Biochemist: The target is acyl carrier protein from Clostridia.

Target sequence: MTAKDLRDRIESLCTHVLFEYNEKECGVDPFNAKHFDVWCGDDFMEAHSIDEVMKTPFFDGKALEDIVDLLENVEGM

Starting minibinder sequence: NSVKTATAADVERAVEEFRRATTARRGTVRVEMPDGVAEVEVIRRGNRLHLTFRDPEGDVANAAAHLDADGEIVPRPESAEFRKPPQ

A model of the two together, with the target as the first chain:
Amino acid sequence: MTAKDLRDRIESLCTHVLFEYNEKECGVDPFNAKHFDVWCGDDFMEAHSIDEVMKTPFFDGKALEDIVDLLENVEGM
Amino acid sequence: NSVKTATAADVERAVEEFRRATTARRGTVRVEMPDGVAEVEVIRRGNRLHLTFRDPEGDVANAAAHLDADGEIVPRPESAEFRKPPQ
Repeated sequence: MTAKDLRDRIESLCTHVLFEYNEKECGVDPFNAKHFDVWCGDDFMEAHSIDEVMKTPFFDGKALEDIVDLLENVEGM
Repeated sequence: NSVKTATAADVERAVEEFRRATTARRGTVRVEMPDGVAEVEVIRRGNRLHLTFRDPEGDVANAAAHLDADGEIVPRPESAEFRKPPQ
């Protein structure tokens, strides 16, 4: 799965994206194009654009687009 | 506005039904809404729940919830709009 594939899936707004990273449960809940919940373990943020979801260094100081190859047990719904 | 929504109350009812019906991590429940019954797919990971509402026409609304320290259901968002899934 590429960063583009992950971005497109989240931006579709029709699936939650759940995964594990650094042995933490993480994910993205896309409510609309300007409102996403993002979490990783006990850390949480609201993002207001797909760029914010993909580029904010939220995941142990790394942006989601930079860690796609490290995500495990990726699940969509 | 003619946009159909799932409310925080709809989310709370879906989570209550899911918790009553199963201890599994994943399941589908049914929620009565003003314009018909929605099927709601639920995935629970720890204290977080992720919900996809599907109405009879196949439109989708995404919602979530978490369980707080007292075990109460905290829905997200306050109102979730149904939309046609991508083709």

All structures and effects on binding here are computed predictions, not laboratory measurements. What does the binder substitution R76Y, in strand 6, do?

Structural biologist: Predicted binding is weaker. The binder's Arg76 rests against target Phe31 and forms salt bridges with target Asp37 and Glu46. Tyrosine keeps the Phe31 contact and hydrogen-bonds to target His35, but that apparently doesn't make up for the lost charge pairing.

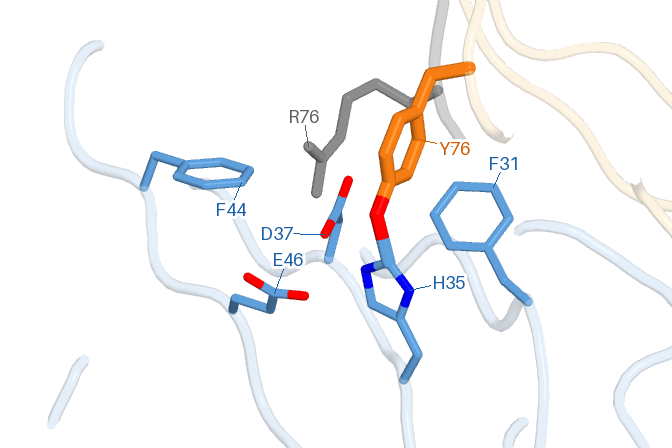
R76Y, with the old side chain gray, the new one orange, and target Phe31, His35, Asp37 and Glu46 blue. These views use one predicted model apiece and draw its polar contacts as dashes; the discussion ignores those that don't recur across predictions.

Biochemist: What about E41W, in strand 3?

Structural biologist: Predicted binding is about the same, so the substitution isn't kept. The binder's Glu41 lies against target Met77, which tryptophan only grazes despite its size.

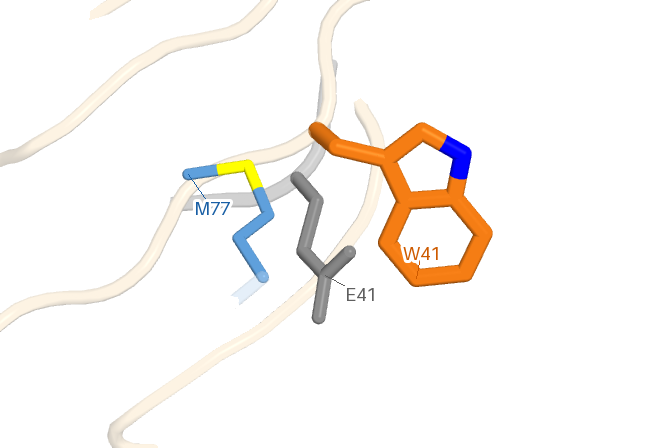
E41W beside target Met77.

Biochemist: And reversing a charge with R76E?

Structural biologist: That is computed to be unfavorable. Both salt bridges and the contact with target Phe31 disappear, and the glutamate sits near target Asp37, where like charges probably repel.

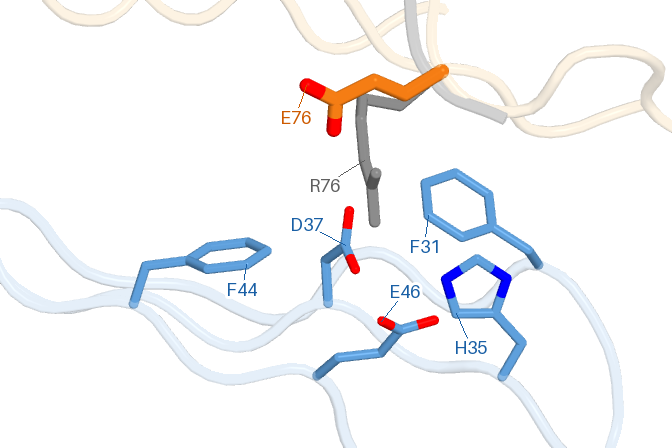
R76E with target Phe31, Asp37 and Glu46.

Biochemist: Suppose R76T comes with P77V, in the adjoining loop.

Structural biologist: The pair gives a predicted loss. Valine touches target Phe31 as proline does, but threonine only brushes target His35 and Asp37. The missing salt bridges may matter, though this round can't separate the substitutions.

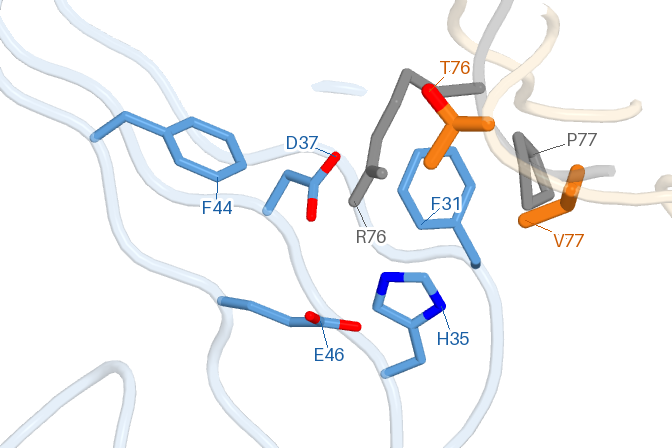
R76T and P77V with target Phe31, His35 and Asp37.

Biochemist: How does A64H, in strand 5, fare?

Structural biologist: Predicted binding is far weaker. The binder's Ala64 fits against target Asp29 and Phe31. With histidine, the binder can't be placed reliably, so crowding by the larger ring is only an inference.

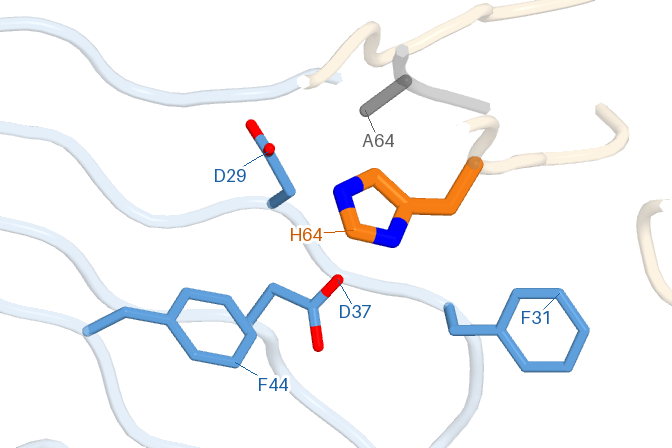
A64H with target Asp29 and Phe31.

Biochemist: What happens with N62Q, on the same strand?

Structural biologist: The predicted effect is negative. The binder's Asn62 hydrogen-bonds to the backbone of target Leu13 and Pro30. Glutamine bonds to the backbone of target Cys14 instead, and the binder shifts. Its amide may reach too far for the original arrangement.

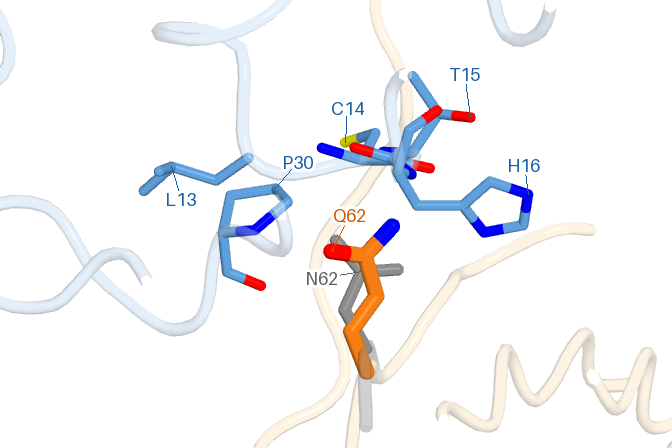
N62Q with target Leu13, Cys14 and Pro30.

Biochemist: And H50S together with L51H, in strand 4?

Structural biologist: Together they weaken predicted binding. The binder's His50 touches target His16, Leu18 and Trp39 and hydrogen-bonds to target Asp29. Serine keeps that bond but loses Leu18 and Trp39. The backbone hydrogen bonds from binder positions 51 and 63 to target His16 also vanish. Either substitution could be responsible.

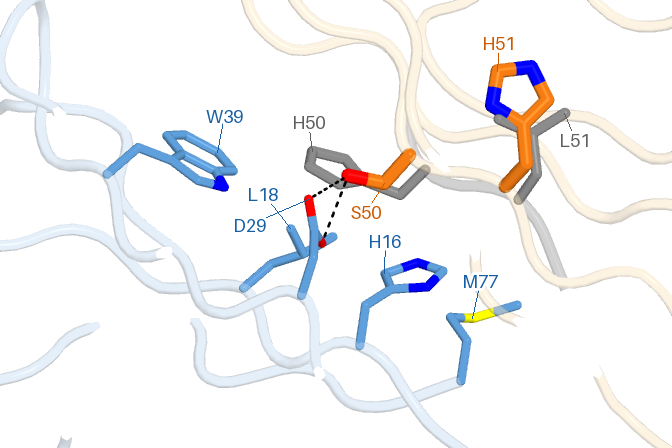
H50S and L51H with target His16, Leu18, Asp29 and Trp39.

Biochemist: What does H50V do alone?

Structural biologist: It brings a predicted loss. Of histidine's target partners, valine retains only His16, and its side chain can't hydrogen-bond to Asp29. This site seems to suit a ring that offers both a broad surface and a polar group.

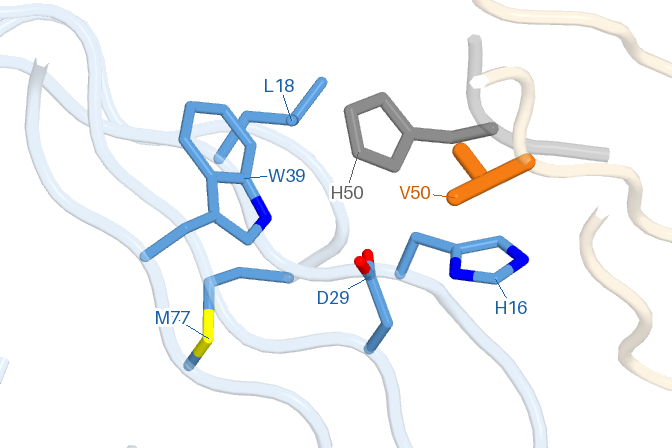
H50V with target His16, Leu18, Asp29 and Trp39.

Biochemist: How about R48F, also in strand 4?

Structural biologist: There is little predicted change, and the starting design remains the parent sequence. Phenylalanine gives up arginine's contact with target Trp39, but the binder's Arg45 now meets that ring, perhaps compensating.

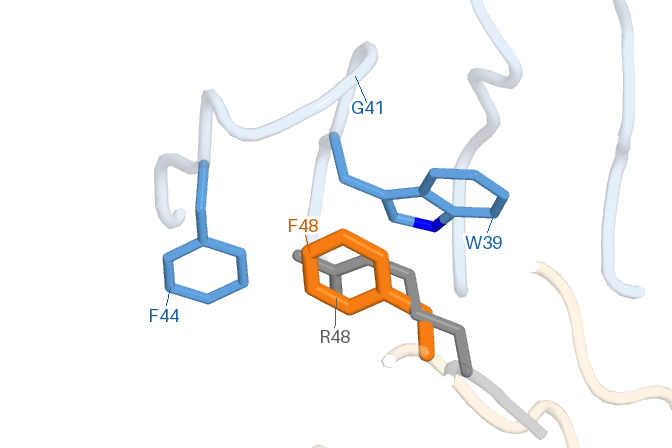
R48F with target Trp39, Gly41 and Phe44.

Biochemist: What comes of N62L, in strand 5?

Structural biologist: Predicted binding is stronger, and this becomes the parent sequence. Leucine gives up asparagine's hydrogen bonds and nestles against target Cys14, Thr15, His16 and Pro30. Nonpolar packing appears to be worth more here than those bonds, which must compete with water.

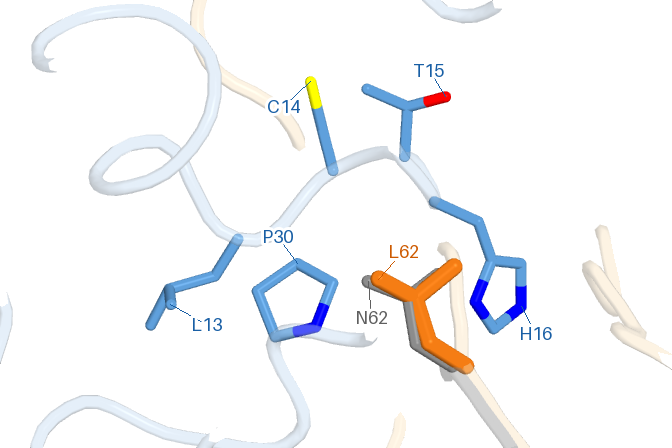
N62L with target Cys14, Thr15, His16 and Pro30.

Biochemist: And A80V, in strand 7?

Structural biologist: A large predicted gain, so it joins Leu62 in the parent sequence. The binder's Ala80 has no consistent target contact, whereas valine reaches target Phe31, plausibly burying more of the ring. The binder's Arg76 also recovers the contacts with target Phe31, Asp37 and Glu46 that it has in the starting design.

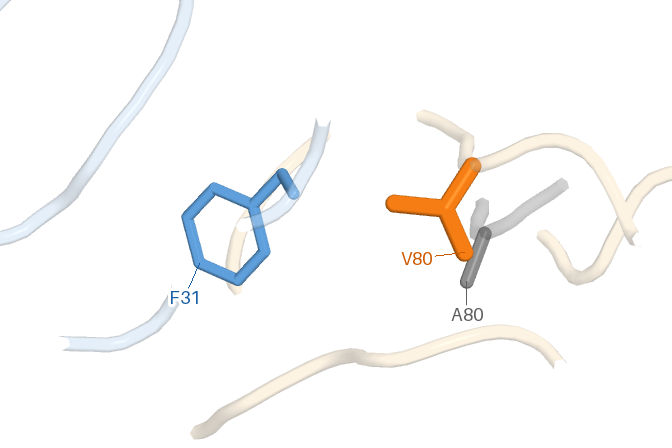
A80V beside target Phe31.

Biochemist: What does R76T do by itself in this parent sequence?

Structural biologist: Predicted binding is essentially unchanged, and arginine stays. Threonine loses both salt bridges but still touches target Phe31. The bridges therefore look dispensable here, possibly because the binder's Val80 now helps cover that ring.

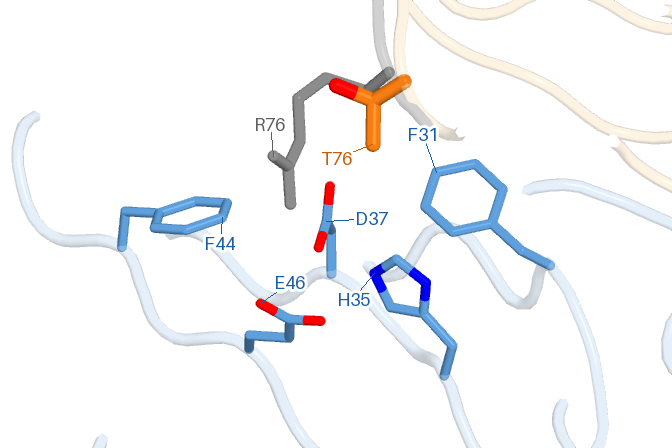
R76T with target Phe31, Asp37 and Glu46.

Biochemist: How does A63R, in strand 5, turn out?

Structural biologist: It is computed to be strongly unfavorable. The backbone hydrogen bond to target His16 survives, while binder Arg45 loses its salt bridge to target Glu25 and binder Arg76 leaves target Phe31. Arginine's bulk or charge may disturb its surroundings, but the contacts don't explain so large an effect.

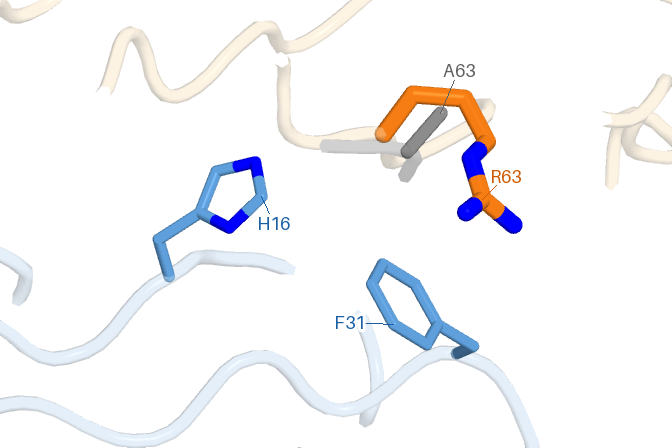
A63R with target His16 and Phe31.

Biochemist: What about R45M in strand 3, with P77E in the loop?

Structural biologist: Predicted binding weakens. Methionine lies against target Leu18, Glu25 and Trp39 but forfeits arginine's salt bridges to target Glu25 and Glu75. The binder's Glu77 still touches target Phe31 and hydrogen-bonds to target His35. Added negative charge may suit this acidic target poorly, though neither substitution is isolated.

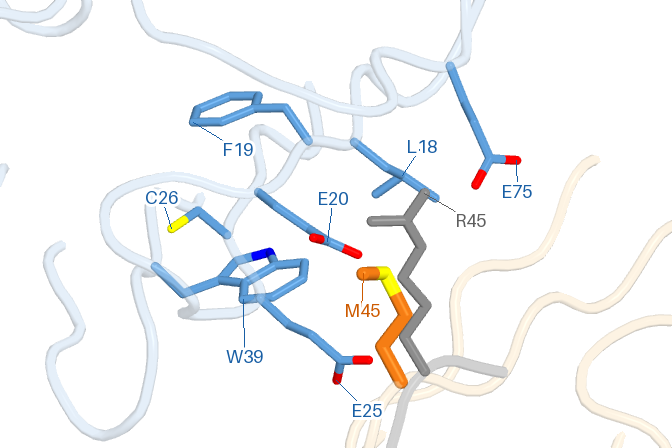
R45M with target Leu18, Glu25, Trp39 and Glu75.

Biochemist: And R45T combined with L49F, in strand 4?

Structural biologist: The predicted effect is positive, and both enter the parent sequence. Threonine trades the same salt bridges for contact with target Trp39, and binder Ala64 settles against target Asp29. Binder position 49 has no lasting target contact before or after. These contacts don't clearly explain the gain, and neither substitution can take sole credit.

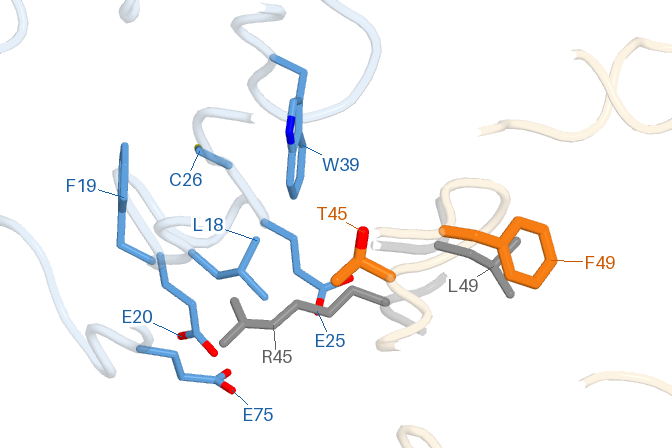
R45T and L49F with target Leu18, Glu25, Trp39 and Glu75.

Biochemist: What if R48F is paired with L62V?

Structural biologist: That round shows a large predicted loss. Phenylalanine touches target Trp39 and Phe44 but lacks the hydrogen bond that binder Arg48 now makes to the backbone of target Gly41. The shorter valine misses target Leu13, which leucine reaches in this parent sequence. R48F alone is neutral in the starting design, which casts suspicion on valine, but the backgrounds differ.

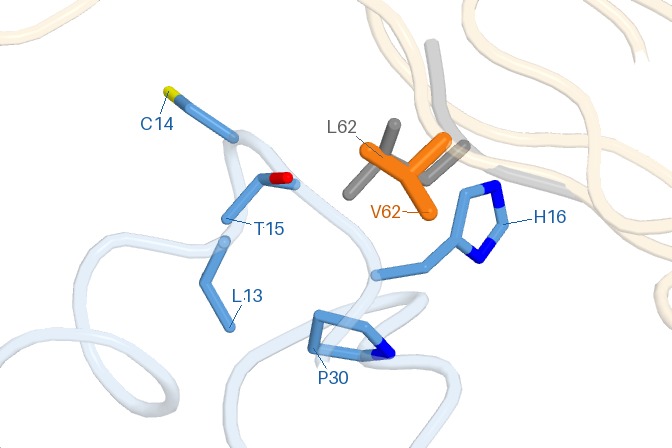
L62V with target Leu13, Cys14, Thr15, His16 and Pro30.

Biochemist: How about A63S with the loop substitution R83S?

Structural biologist: The predicted effect is about neutral, and neither is kept. Binder Ser63 preserves the backbone bond to target His16. Binder Ser83 loses arginine's contact with target Leu13 and its hydrogen bond to the backbone of target Phe31. Those may contribute little, unless the substitutions offset each other.

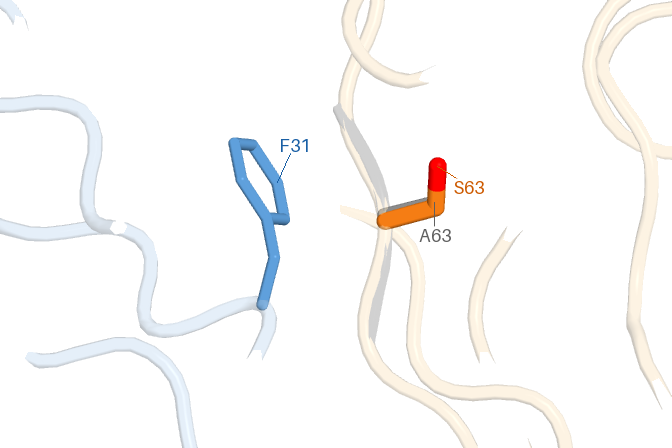
A63S near target Phe31.

Biochemist: And R25M with R26K, where a loop enters strand 2?

Structural biologist: The pair is computed to be unfavorable. Both binder arginines form salt bridges with target Glu75, and neither replacement holds a target contact, even though lysine is also positive. Arginine's reach and forked tip may matter.

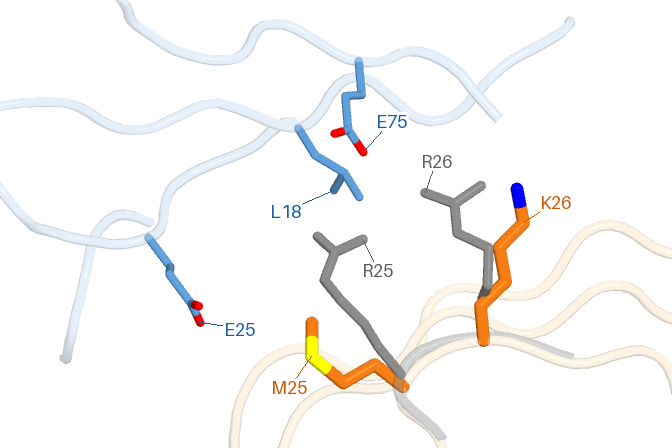
R25M and R26K with target Leu18, Glu25 and Glu75.

Biochemist: Which sequence ranks best overall?

Structural biologist: The one carrying R45T, L49F, N62L and A80V. Its predicted binding is far stronger than the starting design's, and its interface is modelled with confidence.

Final sequence: NSVKTATAADVERAVEEFRRATTARRGTVRVEMPDGVAEVEVIRTGNRFHLTFRDPEGDVALAAAHLDADGEIVPRPESVEFRKPPQ

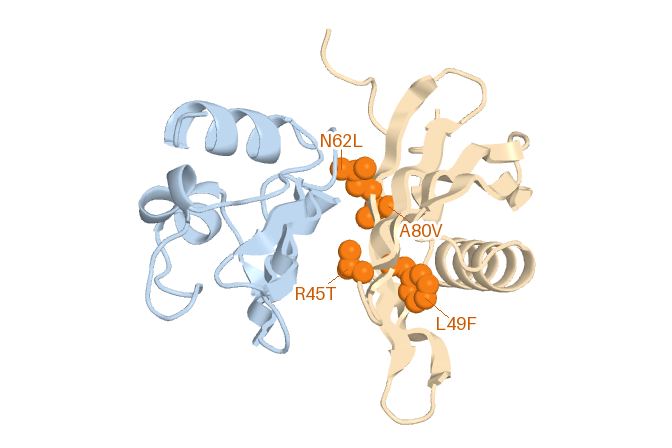
The final complex, with the target pale blue, the binder pale orange, and side chains that differ from the start as orange spheres.

Biochemist: So what does this target want from a binder?

Structural biologist: The predictions favor well-fitted nonpolar side chains at two sites: leucine at binder position 62, against the target's Leu13 to His16 loop and Pro30, and valine at binder position 80, against target Phe31. The binder's Ala64, Arg76 and Pro77 surround that same ring.

They also favor keeping binder His50, which bonds to target Asp29 while touching His16, Leu18 and Trp39, and the backbone bonds from binder positions 51 and 63 to target His16. Binder Thr45 and Phe49 are favored as a pair.

Salt bridges appear to count unevenly. The binder's Arg25 and Arg26 are best kept near target Glu75, whereas the bridges from binder positions 45 and 76 can be spared in some backgrounds. On the binder, the predictions argue against bulky replacements at 63 and 64, glutamine and possibly valine at 62, a smaller side chain at 50, and tyrosine or a negative charge at 76.